The starting design is an 89-residue helical minibinder directed at a domain from a bacterial chemotaxis phosphatase CheX-like protein.

Target sequence: MLFPVGFIVEFAKKIIKSTEEIFNTMIFMEISAGDPLTEGKEVLDCHISAMIGLTGDFSSMLAIHCPGTVGMAITGEMLGMDVEEVDADVKDTLGEIANMVAGGIKQAFAAENVRLELSIPTTVSGKSYTVSSPTKSNRVIIPFDLEQGRFFVEMKYNLT

Starting binder sequence: SEMAYLRKRVERRLSELKNGESSLRKTFVQLLVLLSDPAEENAQIKEFYDQIEELAKEYDGTSDPAELQEIKEELIGIMEDAIEWLKEQ

The predicted pose of the binder on its target:
Amino acid sequence: MLFPVGFIVEFAKKIIKSTEEIFNTMIFMEISAGDPLTEGKEVLDCHISAMIGLTGDFSSMLAIHCPGTVGMAITGEMLGMDVEEVDADVKDTLGEIANMVAGGIKQAFAAENVRLELSIPTTVSGKSYTVSSPTKSNRVIIPFDLEQGRFFVEMKYNLT
Amino acid sequence: SEMAYLRKRVERRLSELKNGESSLRKTFVQLLVLLSDPAEENAQIKEFYDQIEELAKEYDGTSDPAELQEIKEELIGIMEDAIEWLKEQ
């Protein structure tokens, strides 16, 4: 069963607000949110994913997906150095960003008396892969544009 | 301008909905996210936002194809009205 439109809008707004705040205050890179993506197959041509669970009053997972070049650019900005390959520093950086973005979302829900706890982030990388949700799972994906390309923040949530 | 940018984004959503490139559900989500901040600063945009939000509640309350088609047509009308108003800003 799909969540009401209003629920998805609230998730999307929290993702956008938290991600923009982190990039503005912690990373200092300009980003802009694109249109939310909801159901259906979405093709995300990405090489790195950082994932973190948010659990408590409901169960959810937040993922950041990006091309390797975008991950290297973000890492380079945060570390103040040139990054020329997807390595442990890039994976660690995306994991930390996932943790910070999820932390902002946790705070936004706490203000509405919804309690969530964060897991430890997990980061994977590989050759190009497609992220798709072929089923009726509740999720929203927000694309974010920056000078170096596009990355995505996905939140999946299920009632159990 | 901010109003010209907003108008172009609404026009794009309308085109995608009419052409079958987007779903009714996705269109509701995209519009309500797009208009949320502007609605806090502009009373006429707030009125469009409230109309779309109320219609989204009707959308969530039905699975009848005939009712869904009527909701789609009403949403198109609201979007067209919003585009016309935005052109004059």
């Amino acid at each position: 069963m799909l969540f009401p439109v209003g629920f998805i809008v609230e998730f999307a707004k929290k993702i956008i607000k938290s991600t923009e705040e982190i990039f503005n205050t912690m990373i200092f890179m300009e980003i802009s949110a694109g249109d939310p993506l909801t159901e259906g197959k979405e093709v995300l041509d990405c090489h790195i994913s950082a994932m973190i669970g948010l659990t408590g009053d409901f169960s959810s997972m937040l993922a950041i997906h990006c091309p390797g070049t975008v991950g290297m650019a973000i890492t380079g900005e945060m570390l103040g150095m040139d990054v020329e390959e997807v390595d442990a520093d890039v994976k660690d950086t995306l994991g930390e960003i996932a943790n910070m973005v999820a932390g902002g979302i946790k705070q936004a829900f706490a203000a509405e008396n919804v309690r969530l706890e964060l897991s430890i982030p997990t980061t994977v990388s590989g050759k190009s892969y497609t992220v798709s949700s072929p089923t009726k799972s509740n999720r929203v994906i927000i694309p974010f544009d920056l000078e170096q390309g596009r990355f995505f923040v996905e939140m999946k949530y299920n009632l159990t | 301008s901010e109003m010209a940018y907003l108008r172009k984004r609404v026009e794009r959503r309308l085109s995608e909905l009419k052409n079958g490139e987007s779903s009714l559900r996705k269109t509701f989500v995209q519009l309500l996210v797009l208009l949320s901040d502007p609605a806090e600063e502009n009373a006429q945009i707030k009125e469009f936002y409230d109309q779309i939000e109320e219609l989204a509640k009707e959308y969530d309350g039905t699975s009848d194809p005939a009712e869904l088609q009527e909701i789609k047509e009403e949403l198109i009308g609201i979007m067209e009205d919003a585009i016309e108003w935005l052109k004059e800003q």

The binder's second helix supplies most of the interface. Its Phe28, Val29, Leu32 and Val33 cover a hydrophobic patch formed by target Val5, Ile8, Val9 and Pro36. Around them, binder Arg25, Lys26 and Gln30 make polar contacts with the target's loops and neighbouring Glu42, and Ser36 hydrogen-bonds to target Lys13. From the first helix, Arg9 and Arg13 form salt bridges with target Asp35, while Ala56, Tyr59 and Asp60 of the third gather around target Val5.

All structures and effects on binding described here come from computational prediction, and none is measured. Each step is compared with the reference, the best design up to that point.

## Step 1: Arg25Tyr and Leu32Trp

Together, Arg25Tyr and Leu32Trp give a far poorer predicted binder. In the reference, Arg25 pairs with target Glu39 and hydrogen-bonds to the backbone of target Phe3, while Leu32 rests on target Val9. The variant cannot be placed reliably on the target. Lost charge and added bulk are both plausible causes, and the starting design is retained.

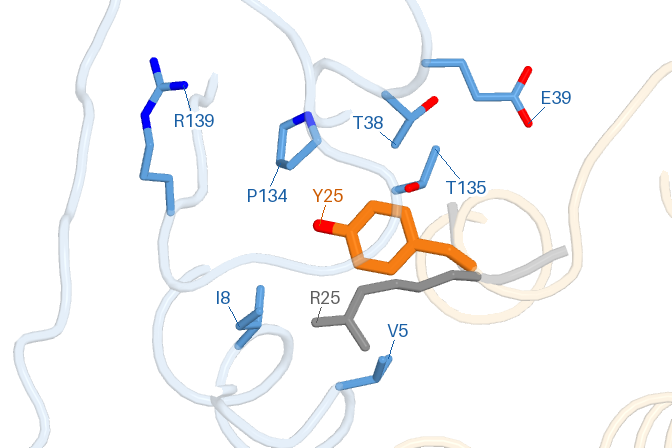
Arg25Tyr near target Val5, Ile8, Thr38 and Glu39, with the old side chain gray, the new one orange and target residues blue. Each close-up shows one of several predicted models, with close polar atoms joined by dashes; the discussion ignores those that don't recur across predictions.

## Step 2: Lys26Thr

Lys26Thr is expected to enhance affinity. The lysine's salt bridge with target Glu42 gives way to hydrogen bonds from threonine to target Thr38 and Glu39, although binder Arg25 loses its salt bridge with Glu39. Bonding to this loop appears more valuable than reaching Glu42. The variant becomes the reference.

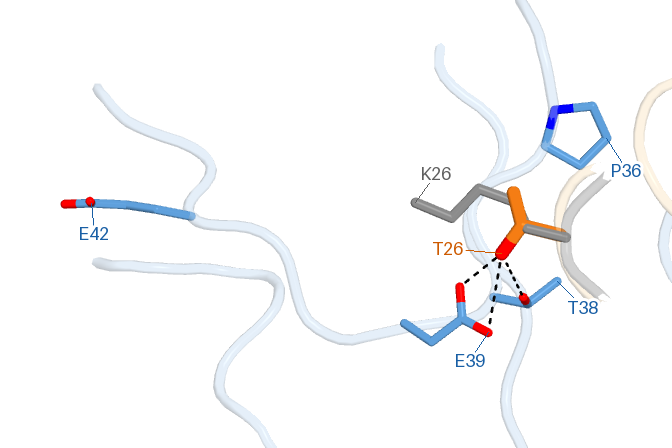
Lys26Thr beside target Thr38, Glu39 and Glu42.

## Step 3: Arg13Ile and Thr26Arg

With Arg13Ile and Thr26Arg, predicted binding is improved. Ile13 lies against target Asp35 in place of the former salt bridge. Arg26 keeps a hydrogen bond to target Thr38, bonds to the backbone of Glu39 and lays its long side chain along Leu37 and Thr38. Elsewhere, binder Arg9 gains a hydrogen bond to the backbone of target Ala33, and binder Asp37 pairs with target Lys17. The benefit cannot be assigned to either substitution alone, and both pass into the new reference.

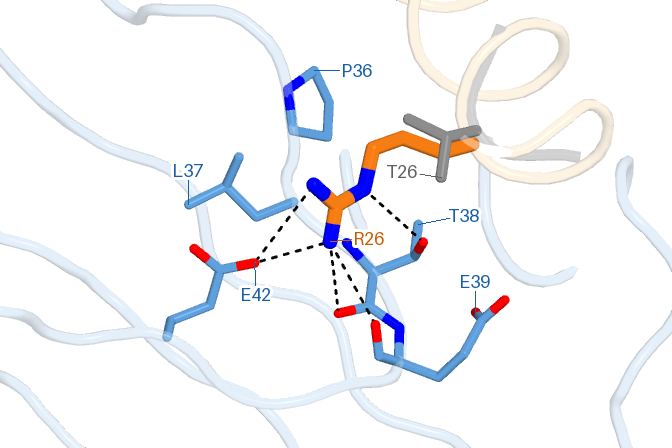
Thr26Arg with target Leu37, Thr38 and Glu39.

## Step 4: Val29Glu and Gln30Glu

The modelled interaction gets much weaker with Val29Glu and Gln30Glu. Val29 had nestled among target Ile8, Pro36 and Thr38, and Gln30 had bonded to the Pro36 backbone. The binder now shifts, leaving Glu29 against target Val5 and Ile8, and Glu30 bonded to Thr38 but close to the like-charged Glu39. Negative charge probably suits neither the hydrophobic patch nor the acidic loop, and the pair is dropped.

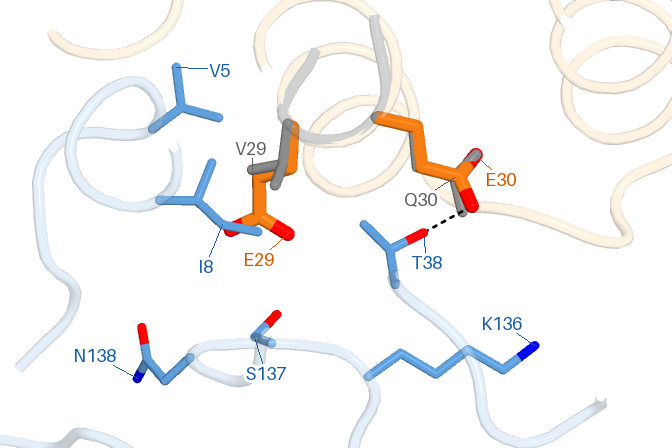
Val29Glu and Gln30Glu near target Val5, Ile8 and Thr38, with the old binder laid onto the new pose.

## Step 5: Val29Phe

Val29Phe ranks far worse. The ring keeps valine's partners and also reaches target Val9, Ala12 and Val140. However, binder Arg9 loses its backbone hydrogen bond, Ile13 leaves target Asp35, and Ala56 leaves target Val5. A bulky group at the centre may prevent the edges of the interface from settling, so Val29 stays.

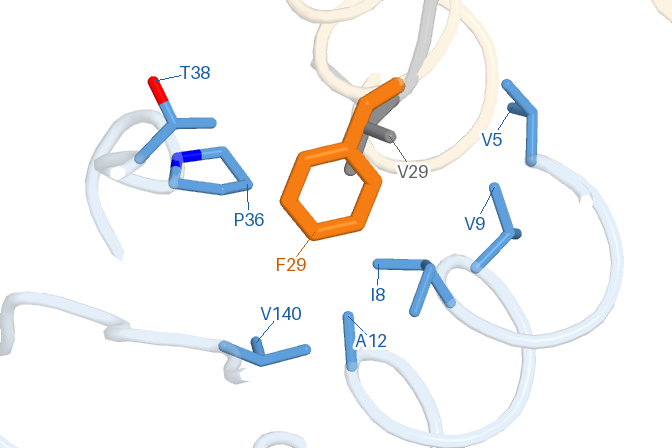
Val29Phe among target Ile8, Val9, Ala12, Pro36, Thr38 and Val140.

## Step 6: Val29Leu

Val29Leu is expected to reduce affinity. Leucine still touches target Ile8, Pro36 and Thr38 and adds Val9, so the contacts alone do not explain the decline. The site may simply fit valine's compact shape more closely. The reference is unchanged.

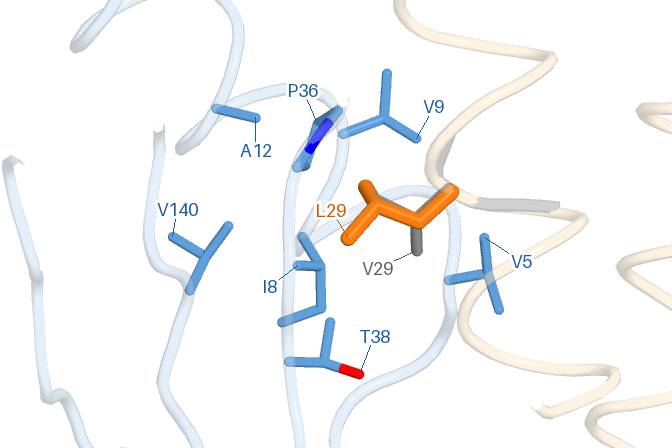
Val29Leu among target Ile8, Val9, Pro36 and Thr38.

## Step 7: Val29Asp and Asp60Gly

Predicted binding is sharply reduced by Val29Asp with Asp60Gly. No dependable binding arrangement emerges. Aspartate would bring a charge into valine's hydrophobic site, while glycine removes the side chain that rests on target Pro4 and Val5 and bonds to the Val5 backbone. Either could be responsible, and neither is kept.

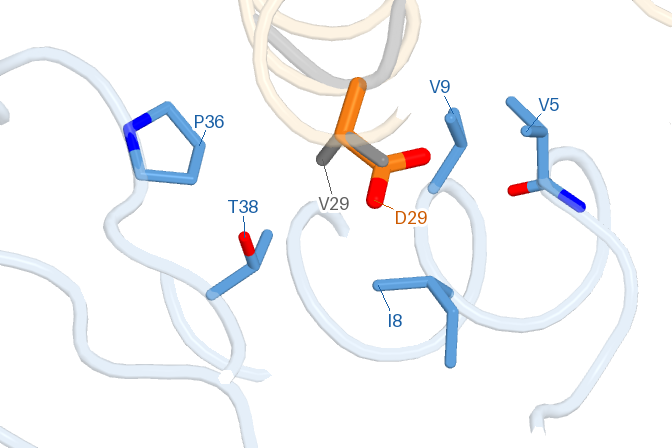
Val29Asp near target Ile8, Pro36 and Thr38, with the variant laid onto the earlier design's pose.

## Step 8: Ile13Val and Arg26Tyr

The design bearing Ile13Val and Arg26Tyr is a much poorer predicted binder. The shorter Val13 loses steady contact with target Asp35. Tyr26 lies along target Leu37, Thr38 and Glu39 but lacks arginine's hydrogen bonds. Binder Arg9 and Ser36 also lose their bonds to target Ala33 and Lys13, respectively. Packing may be an inadequate replacement for these polar contacts, though the substitutions cannot be judged separately. Both are discarded.

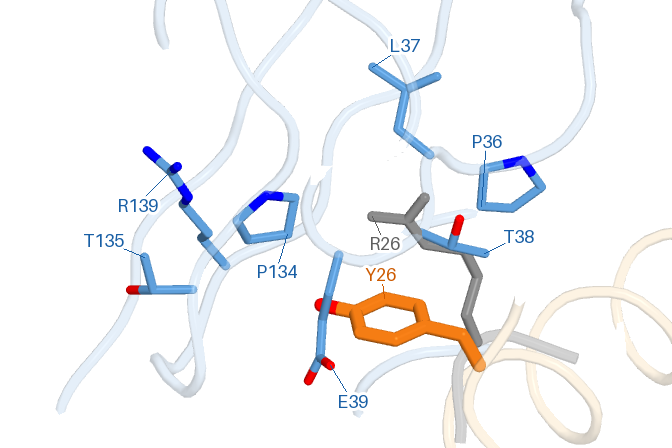
Arg26Tyr alongside target Leu37, Thr38 and Glu39.

## Step 9: Arg9His

Arg9His weakens the modelled interaction. Arginine spans target Ala33, Gly34 and Asp35, combining a backbone hydrogen bond, packing and a salt bridge, whereas histidine only grazes Asp35. Binder Ile13 also loses contact, and binder Asp37 parts from target Lys17. Arginine's reach and charge both seem useful here, and it is retained.

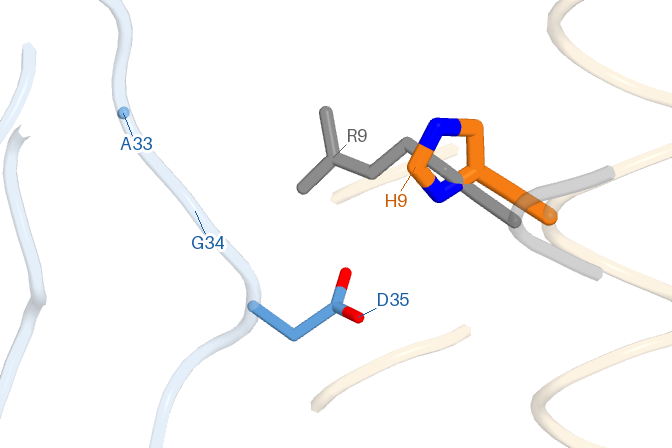
Arg9His opposite target Ala33, Gly34 and Asp35.

## Step 10: Ser23Phe

After Ser23Phe, predicted binding is essentially unchanged. This binder loop position only brushes target Glu39 with either side chain, which may explain its tolerance. The salt bridge between binder Asp37 and target Lys17 disappears without evident cost. The reference keeps its serine.

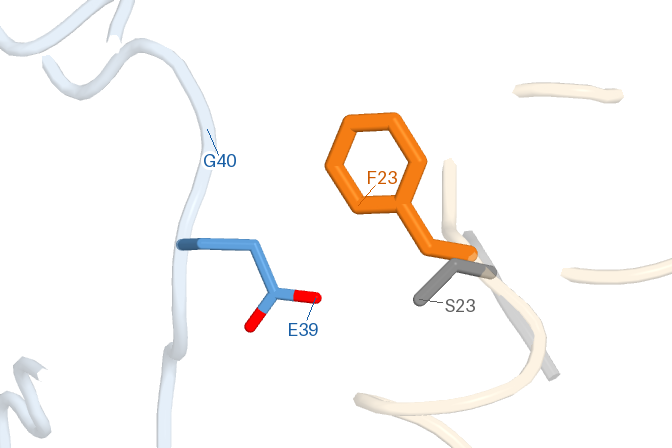
Ser23Phe near target Glu39 and Gly40.

## Step 11: Arg26His and Val29Met

Combining Arg26His with Val29Met is expected to reduce affinity greatly. His26 lies closely along the target loop, bonding to the backbone of Pro36, Leu37 and Thr38. Met29 keeps target Ile8 and Pro36 but exchanges Thr38 for Val140. Meanwhile, binder Ile13 and Gln30 lose their packing on target Asp35, and Arg9 its backbone bond. The pattern resembles Val29Phe and suggests crowding at position 29, although histidine may contribute. Neither is adopted.

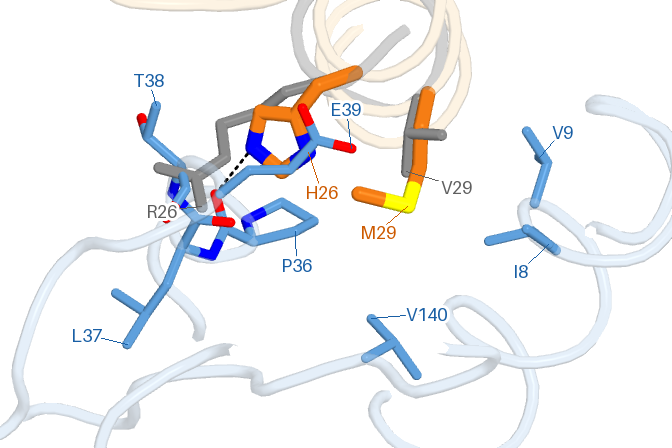
Arg26His and Val29Met with target Ile8, Pro36, Leu37, Thr38, Glu39 and Val140.

## Step 12: Asp60Ile

Asp60Ile yields a far poorer predicted binder. Isoleucine still sits against target Pro4 and Val5, but its side chain cannot hydrogen-bond to the Val5 backbone, and binder Ala56 loses contact with Val5. Because Val5 begins a helix, its exposed backbone amide probably benefits from an acceptor such as aspartate. Asp60 remains.

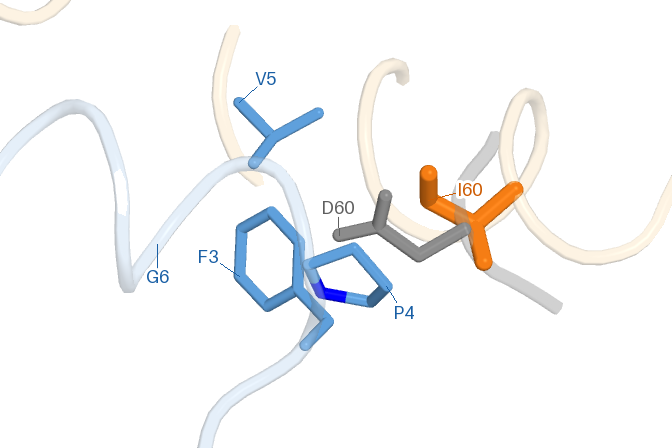
Asp60Ile beside target Pro4 and Val5.

## Step 13: Arg26Asn

Arg26Asn ranks about level with the reference. Asparagine gives up arginine's packing and its bond to target Glu39, but hydrogen-bonds to both the side chain and backbone of target Thr38. This suggests that bonding to Thr38 can suffice without length or positive charge. With no clear gain, Arg26 is kept.

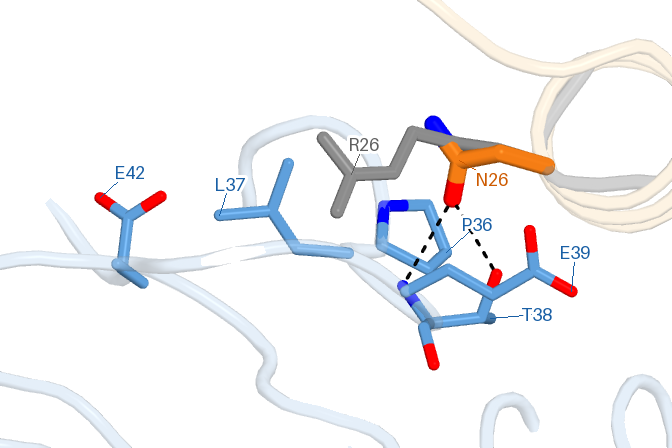
Arg26Asn beside target Leu37, Thr38 and Glu39.

## Step 14: Arg25Lys and Gln30Glu

Predicted binding is reduced with Arg25Lys and Gln30Glu. In the reference, Arg25 touches target Leu2, bonds to the Phe3 backbone and again pairs with Glu39. Lysine preserves the charge yet makes only glancing contacts. Glu30 loses glutamine's bond to the target Pro36 backbone and brings negative charge close to Asp35. Both substitutions remove hydrogen-bond donors, a plausible shared cause, and both are set aside.

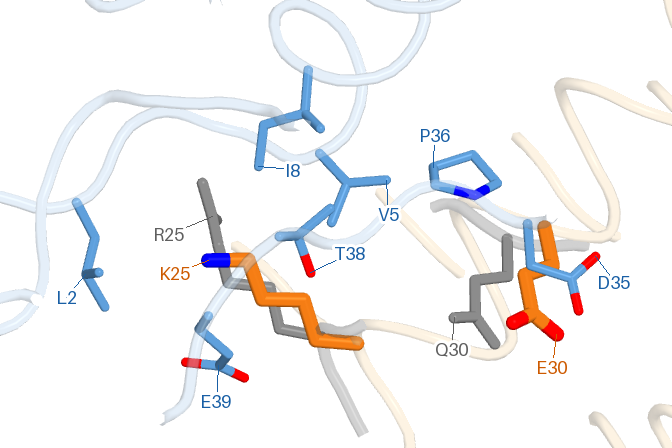
Arg25Lys and Gln30Glu with target Leu2, Asp35, Pro36 and Glu39.

## Step 15: Val29His

With Val29His, the modelled interaction gets far weaker. The variant has no reliable placement, so its contacts cannot be interpreted. A larger, polar ring is probably ill suited to the space that valine fills among target Ile8, Pro36 and Thr38. The reference stands.

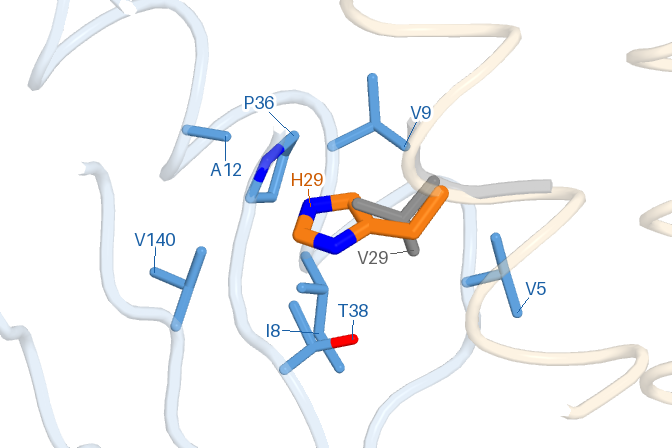
Val29His near target Ile8, Val9, Pro36 and Thr38.

## What the target asks of a binder

The best design is that of step 3, which differs from the start by Arg13Ile and Lys26Arg. It is a far better predicted binder, with a confidently modelled interface.

Final binder sequence: SEMAYLRKRVERILSELKNGESSLRRTFVQLLVLLSDPAEENAQIKEFYDQIEELAKEYDGTSDPAELQEIKEELIGIMEDAIEWLKEQ

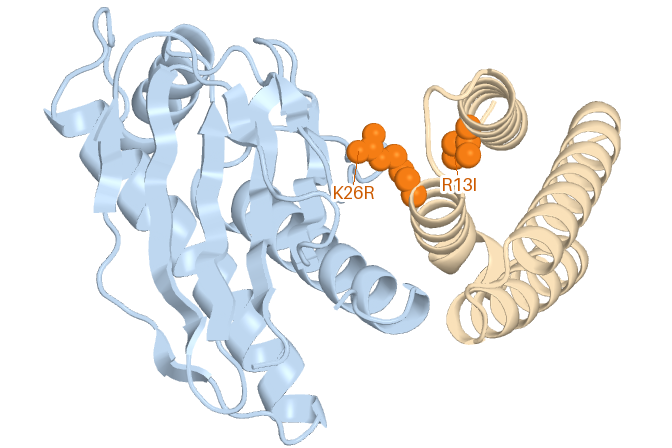
The whole final complex, with the target pale blue, the binder pale orange and the side chains that differ from the start as orange spheres.

The predictions favor a compact hydrophobic centre, with binder Val29 fitted among target Ile8, Pro36 and Thr38 and flanked by Phe28, Leu32 and Val33. Every variant that replaces Val29 ranks worse, even when the new side chain touches more of the target.

Around this centre, they favor polar side chains that engage the target's backbone: binder Arg9 at Ala33 and the acidic Asp35, Asp60 at Val5 and, on less direct evidence, Arg25 at Phe3 and Gln30 at Pro36. Position 26 is well served by arginine or asparagine bonding to target Thr38. Isoleucine is accommodated at position 13, and position 23 appears permissive. The changes to avoid are bulk or polarity at position 29, a hydrophobic replacement for Asp60 and, probably, negative charge facing target Asp35 and Glu39.